Engineer: The target is integration host factor subunit beta from a Pseudomonadota bacterium.

Target sequence: MTKIELVNIIAQTPGVTKVDAQKVIQAFMSSITKALSTGEKVTLMGFGSLQPVKTKTRMYRDIQSGESKKARGKTIVKFRTGSNLSEKIN

Starting minibinder: SLMSPLARRLSLSIIAASQQAIRIARRMPGGGKGPEAREIIREAREAIRMLRDIIRKDDERAAQ

Backbone model:
């Protein structure tokens, strides 16, 4: 589930513009991303949980030298689907 | 209610998750008074306020 999907679901509501839905989801995601940097998870009841994860350091080939080099990992928020939602999707 | 069941469930879940973010911020160094914690609380409260307004207006339309 992505930020755009969340916006589209909220904007399905009559009288709610995509701009308003974007403001809601942006405020939510900004607060959650900062809060999750503490290492705790946050539950999105009925949908799953949001957890901070560091992406793995990636190896890439430097075209000029031909050597493998490391790209730094970053912190992202991973959405983990709850069992009820997974069953309904399948 | 004109709000879809999915949109309503998501909105309520986001409100609850935002309340969790506030609790996390209050456990941060400074007891929630540091600048990062205050920003988390401000943004979480903004999301809660907007969603409660959306739900309230939808409930009012359904009652008319």
């Amino acid at each position: 589930m992505t930020k755009i999907e969340l916006v589209n679901i909220i904007a399905q509501t009559p009288g709610v513009t995509k701009v308003d839905a974007q403001k809601v989801i942006q405020a939510f995601m900004s607060s959650i991303t900062k809060a999750l940097s503490t290492g705790e998870k946050v539950t999105l009841m009925g949908f799953g949980s949001l957890q901070p994860v560091k992406t793995k350091t990636r190896m890439y080939r430097d075209i000029q030298s031909g050597e493998s080099k490391k790209a730094r990992g970053k912190t992202i928020v991973k959405f983990r689907t709850g069992s009820n939602l997974s069953e309904k999707i399948n | 209610s004109l709000m879809s069941p999915l949109a309503r469930r998501l909105s309520l879940s986001i409100i609850a998750a935002s309340q969790q973010a506030i609790r996390i911020a209050r456990r941060m160094p400074g007891g929630g008074k540091g600048p990062e914690a205050r920003e988390i609380i401000r943004e979480a409260r903004e999301a809660i306020r907007m969603l409660r307004d959306i739900i309230r207006k939808d409930d009012e339309r359904a009652a008319q």

Analyst: All structures and binding effects here come from prediction, not from laboratory measurement.

Engineer: What do Ile14→Met and Ala17→Gly do in the binder's first helix?

Analyst: The result is expected to be a weaker binder, so the starting design remains the current lead. Met14 keeps isoleucine's contact with target Phe28 and adds Ile25. Ala17 also rests on Phe28, whereas Gly17 only grazes target Ile32 and the Val42–Leu44 strand. Glycine may leave a gap and loosen the helix, though the edits aren't separated.

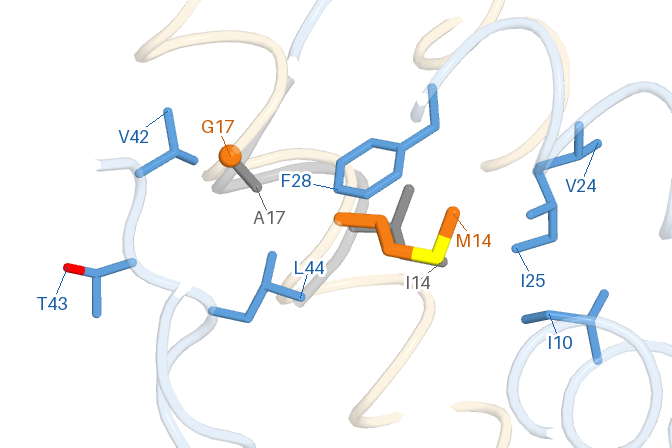
Ala17→Gly and Ile14→Met near target Ile25, Phe28 and Val42, with old side chains gray, new ones orange and target residues blue. Only one of the repeated predictions is pictured each time, with dashes for its possible hydrogen bonds; the text goes by what most predictions agree on, which may be fewer bonds.

Engineer: And binder Met3→Lys, in the opening loop, with Leu10→Met in the first helix?

Analyst: Predicted affinity falls sharply, and the complex can't be modelled reliably. In the current lead, Met3 touches target Thr13, while Leu10 nestles among target Leu6, Ile9, Ile10 and Phe47. Either the added charge or the more flexible methionine could unsettle this largely nonpolar patch.

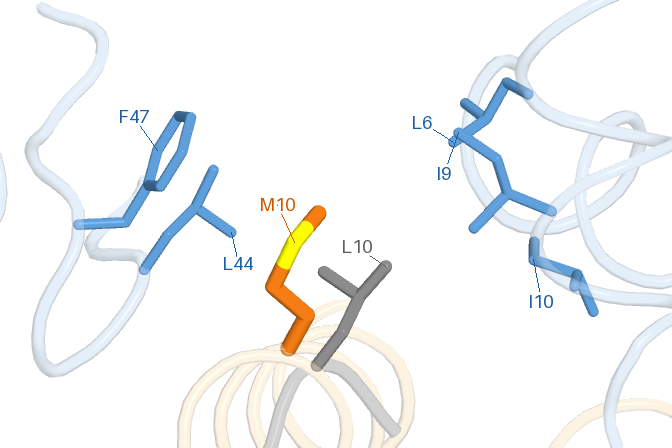
Leu10→Met beside target Leu6, Ile9, Ile10 and Phe47.

Engineer: What about Ala7→Val and Ala17→Val, both in the first helix?

Analyst: That scores above the current lead and replaces it. Binder position 7 shifts from target Ile9 to Ile10. Val17 keeps target Phe28 and adds Ser31, Ile32 and Val42, plausibly filling space that alanine leaves empty. Binder Ile14 also reaches target Val24, and binder Gln20 gains hydrogen bonds to target Glu40 and the Lys41 backbone. Binder Leu6 and Arg9 lose contact with target Phe47, and Leu6 also leaves Ile9.

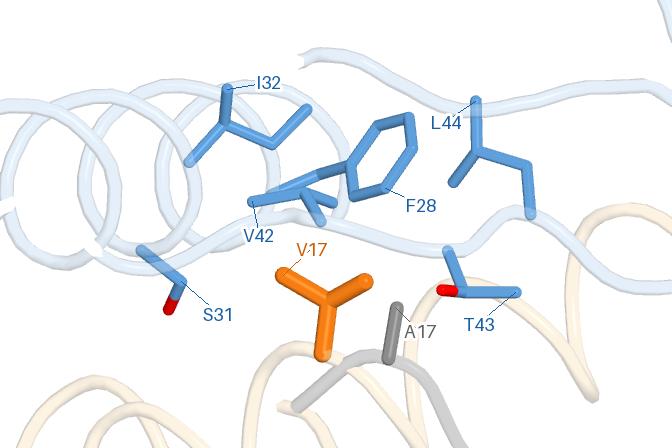
Ala17→Val among target Phe28, Ser31, Ile32 and Val42.

Engineer: How about Ser18→Ala in the first helix, with Lys33→Arg in the connecting loop?

Analyst: The pair is computed to be favorable, and both carry forward. The contacts don't explain why: position 18 just brushes target Ser31 either way, and neither residue at 33 engages the target steadily. Alanine's preference for helices might help.

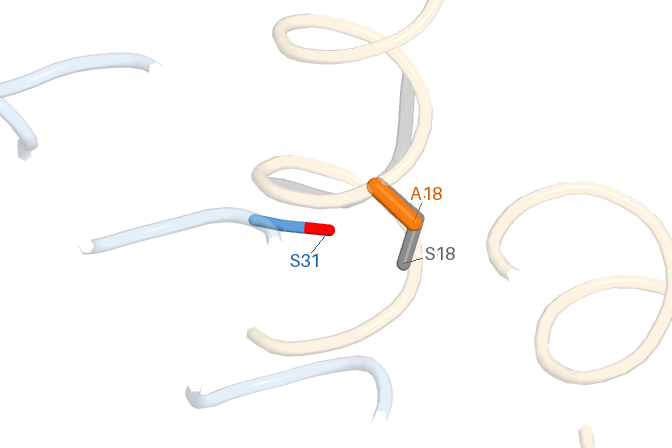
Ser18→Ala near target Ser31.

Engineer: In the second helix, what do Leu51→Ile and Ile54→Met give?

Analyst: They are predicted to be severely damaging, with no dependable placement of the binder. In the current lead, Leu51 lies against target Val24 and Ile54 against target Val16. Both replacements are hydrophobic, so shape may be the issue.

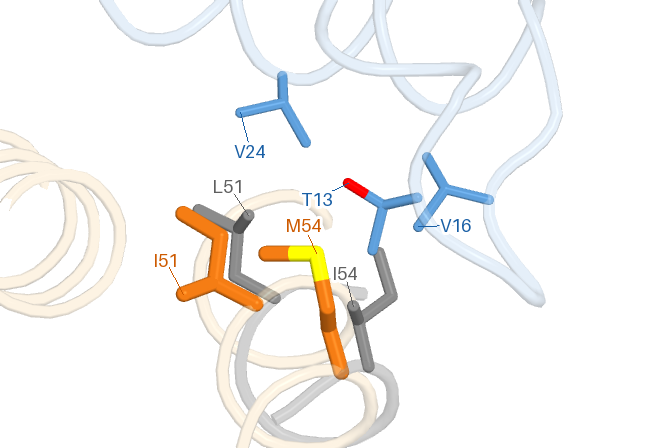
Leu51→Ile and Ile54→Met near target Thr13, Val16 and Val24.

Engineer: Suppose Ile54→Met comes with Ala16→Arg in the first helix?

Analyst: That scores below the current lead. Met54 retains the contact with target Val16, and Arg16 reaches target Met45, where alanine has no lasting partner. The contacts give no clear reason for the drop.

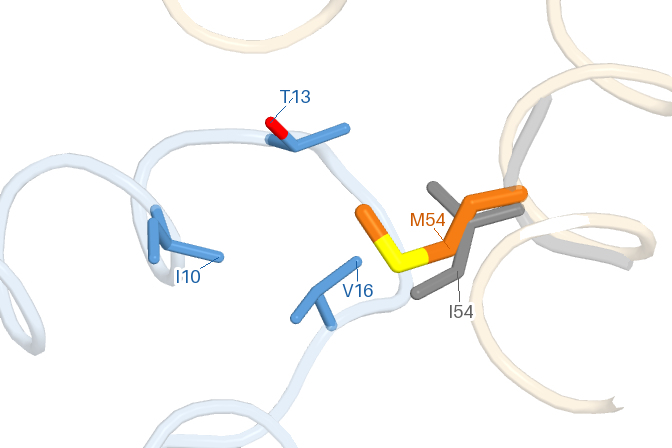
Ile54→Met beside target Ile10, Thr13 and Val16.

Engineer: And Ala16→Arg with Leu51→Ile?

Analyst: Predicted affinity falls steeply, and the binding arrangement becomes uncertain. Both pairings containing Ile51 fare worse than the one without it, which casts suspicion on that edit. Isoleucine branches close to the backbone and may fit target Val24 less well than leucine.

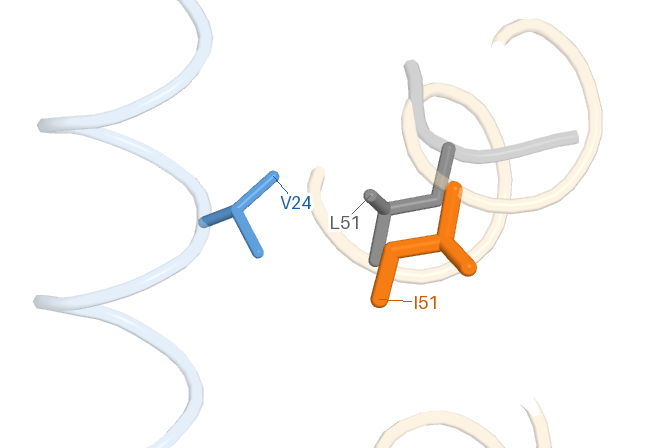
Leu51→Ile next to target Val24.

Engineer: What happens on reverting with Val7→Ala and Ala18→Ser?

Analyst: The design is expected to be a much weaker binder. Position 7 trades target Ile10 for Ile9, position 18 loses its faint touch on target Ser31, and binder Leu6 regains target Ile9. At least one of Val7 and Ala18 appears to matter.

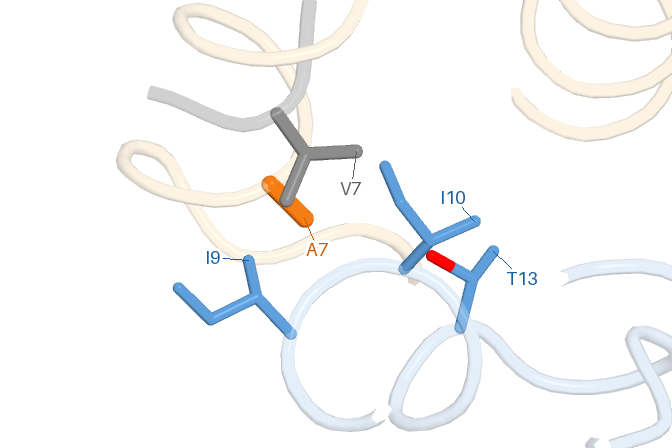
Val7→Ala near target Ile9, Ile10 and Thr13.

Engineer: Next, Leu2→Met in the opening loop and Arg9→Glu in the first helix?

Analyst: Together they are predicted to be advantageous, and this becomes the current lead. Met2 sits on target Pro14, as leucine does. Arg9 only skims target Met45, and Glu9 has no steady partner. Removing positive charge could suit this lysine-rich target, but the contacts don't account for the gain.

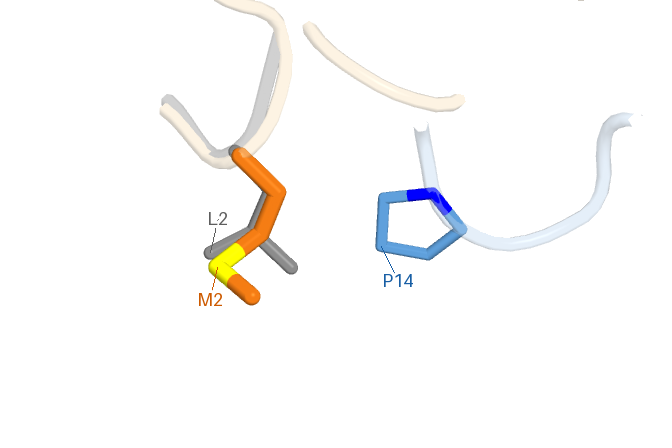
Leu2→Met against target Pro14.

Engineer: What about two tyrosines, Met2→Tyr and Leu10→Tyr?

Analyst: That scores far below the current lead. Tyr2 loses target Pro14, and Tyr10 leaves target Leu6 and Ile10 for Phe47. Binder Met3 and Val7 come away from target Thr13 and Ile10, respectively. Binder Ser13 gains a hydrogen bond to the target's Met45 backbone, and binder Glu46 gains packing with target Lys23, but these don't compensate. The bulky rings may displace this end of the binder.

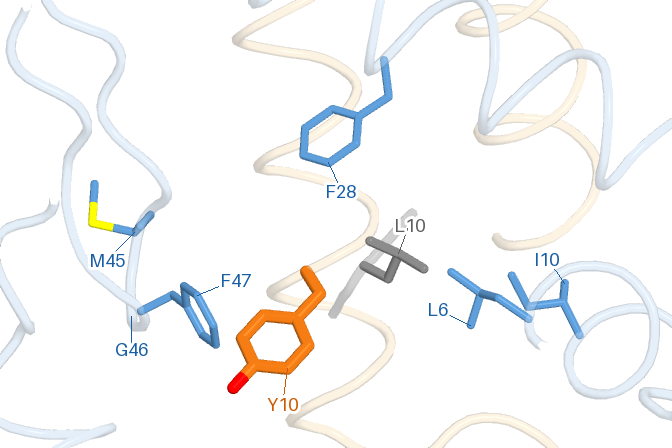
Leu10→Tyr among target Leu6, Ile10, Phe28 and Phe47.

Engineer: And Leu10→Glu with Glu46→Lys in the second helix?

Analyst: This is computed to be highly unfavorable, and no trustworthy complex emerges. Glu10 would put a charge against nonpolar target Leu6 and Ile10. Lys46 would replace a salt bridge to target Lys23 with like charges. Either could be responsible.

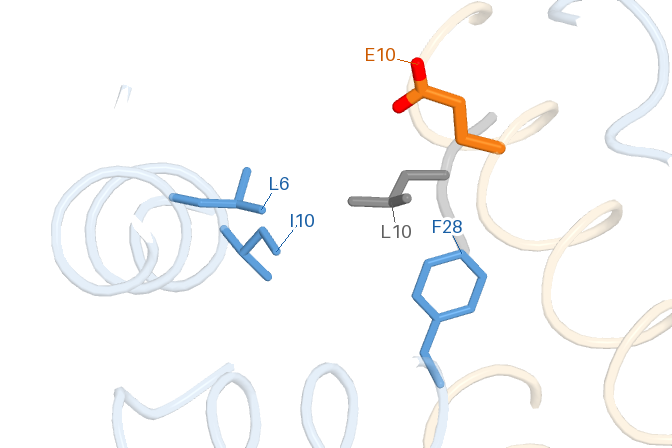
Leu10→Glu near target Leu6, Ile10 and Phe28.

Engineer: How do Ser11→Gln and Val17→Ala fare in the first helix?

Analyst: Predicted affinity falls a long way, leaving the binder's position unresolved. Ser11 has no regular target contact, while Val17 meets target Phe28, Ser31, Ile32 and Val42. Shrinking the valine is the likelier cause, though it isn't isolated.

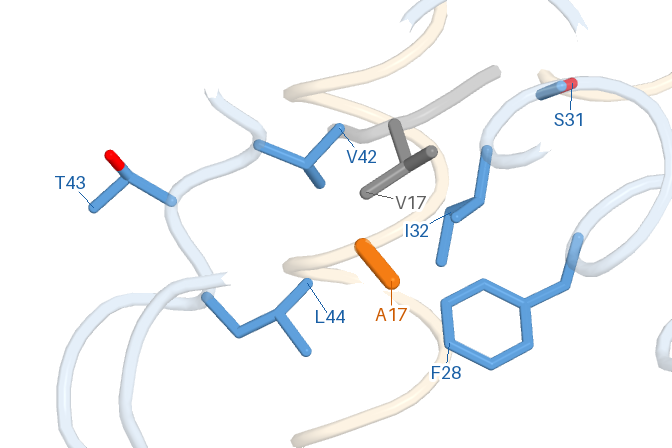
Val17→Ala among target Phe28, Ser31, Ile32 and Val42.

Engineer: What if Leu10→Glu is paired with Arg61→Glu, late in the second helix?

Analyst: That is predicted to be very damaging, again without a reliable model of the complex. Arg61 only glances off target Pro14. Two large drops now share Glu10, suggesting that the patch at target Leu6 and Ile10 disfavors an acid.

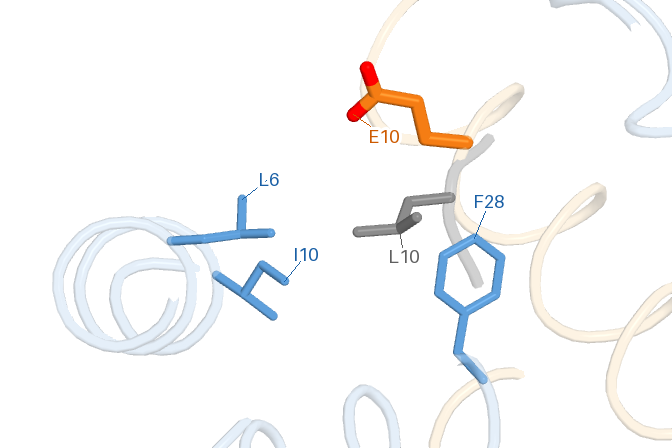
Leu10→Glu facing target Leu6, Ile10 and Phe28.

Engineer: And Leu51→Met with Arg61→Leu?

Analyst: It is expected to be a far weaker binder. Met51 still meets target Val24, but Leu61 loses the light touch on target Pro14, and binder Glu43 loses its hydrogen bond to target Ser30. The second helix may sit slightly differently, though these small changes hardly explain so large a drop.

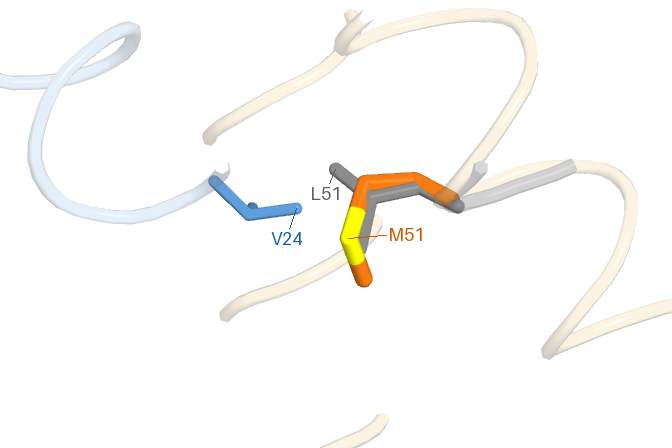
Leu51→Met beside target Val24.

Engineer: What do Leu10→Phe and Glu46→Ile do?

Analyst: They are computed to be strongly unfavorable. Phe10 moves from target Leu6 and Ile10 to Phe28, and Ile46 can't form the salt bridge to target Lys23. As in the tyrosine round, binder Met3 and Val7 lose target Thr13 and Ile10, hinting that a ring at position 10 is too bulky.

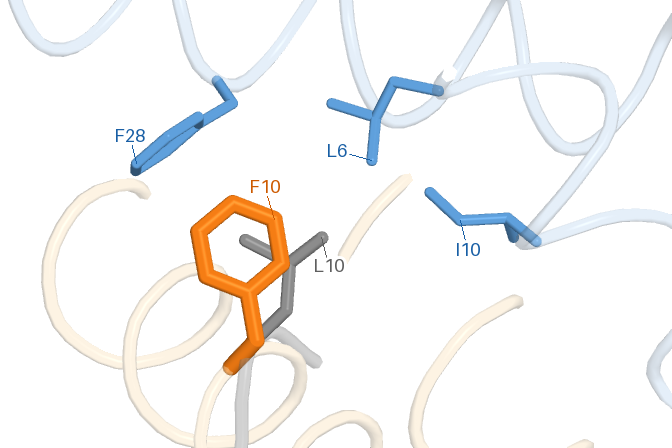
Leu10→Phe near target Leu6, Ile10 and Phe28.

Engineer: How about Val7→Leu and Ile14→Met?

Analyst: The design scores well below the current lead. Met14 keeps target Val24 and Phe28, but position 7 exchanges target Ile9 and Ile10 for Thr13. Binder Met2, Met3 and Leu10 lose target Pro14, Thr13 and Leu6, respectively. The longer leucine may pry this end away, although Met14 could contribute.

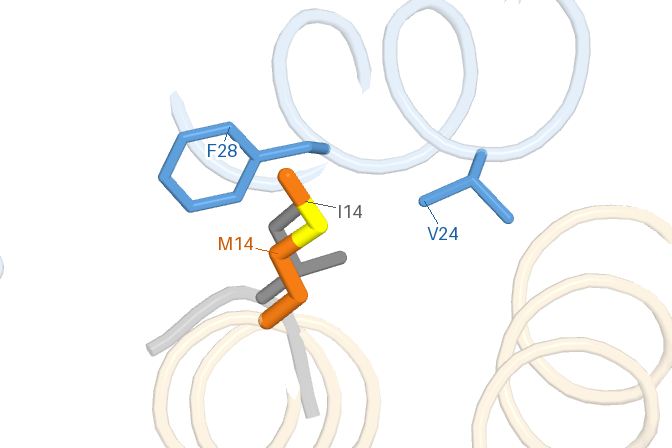
Ile14→Met against target Val24 and Phe28.

Engineer: And Val17→Met with Glu36→Arg in the second helix?

Analyst: Predicted affinity falls heavily, and the binder can't be placed with confidence. Methionine may overfill valine's niche between target Phe28, Ser31, Ile32 and Val42. Arg36 would also put a positive charge where glutamate forms a salt bridge with target Lys34.

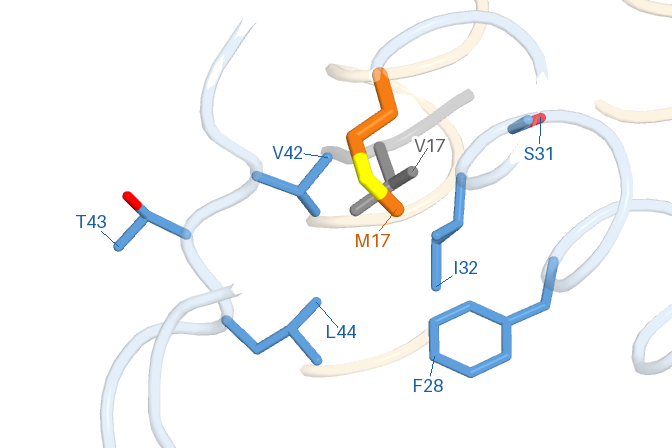
Val17→Met among target Phe28, Ser31, Ile32 and Val42.

Engineer: Which design comes out best overall?

Analyst: The current lead, carrying Leu2→Met, Ala7→Val, Arg9→Glu, Ala17→Val, Ser18→Ala and Lys33→Arg. It is expected to be a much stronger binder than the starting design, and its interface is modelled confidently.

Final sequence: SMMSPLVRELSLSIIAVAQQAIRIARRMPGGGRGPEAREIIREAREAIRMLRDIIRKDDERAAQ

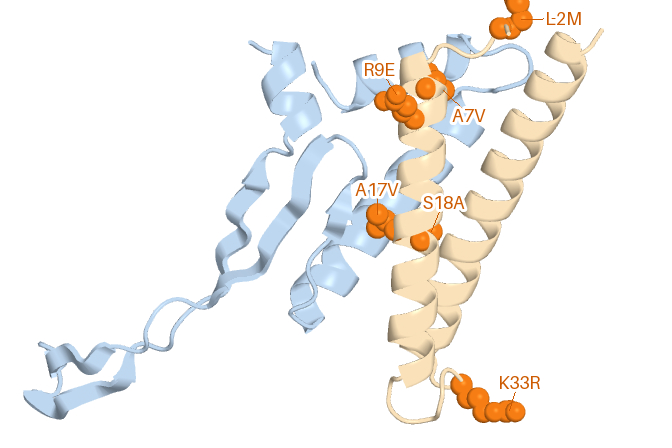
The whole final complex, with the target pale blue, the binder pale orange and side chains that differ from the start as orange spheres.

Engineer: What does this target want from a binder?

Analyst: The predictions favor closely fitted aliphatic side chains, though paired edits leave individual contributions uncertain. On the first helix, Val7 and Leu10 cover target Leu6, Ile9 and Ile10, Ile14 meets target Val24 and Phe28, and Val17 fills the niche by target Phe28, Ile32 and Val42. On the second, Met50 and Leu51 lie on target Val24, and Ile54 on Val16. Binder Met2 and Met3 extend the surface over target Pro14 and Thr13.

Around that core, the favored design has complementary polar groups: binder Glu36 and Glu46 pair with target Lys34 and Lys23, binder Gln20 and Arg27 with target Glu40, and binder Glu43 with target Ser30.

The predictions argue against rings or acids at binder position 10, side chains smaller or longer than valine at 7 and 17, replacing Leu51 even conservatively, and removing the acids that face the target's lysines.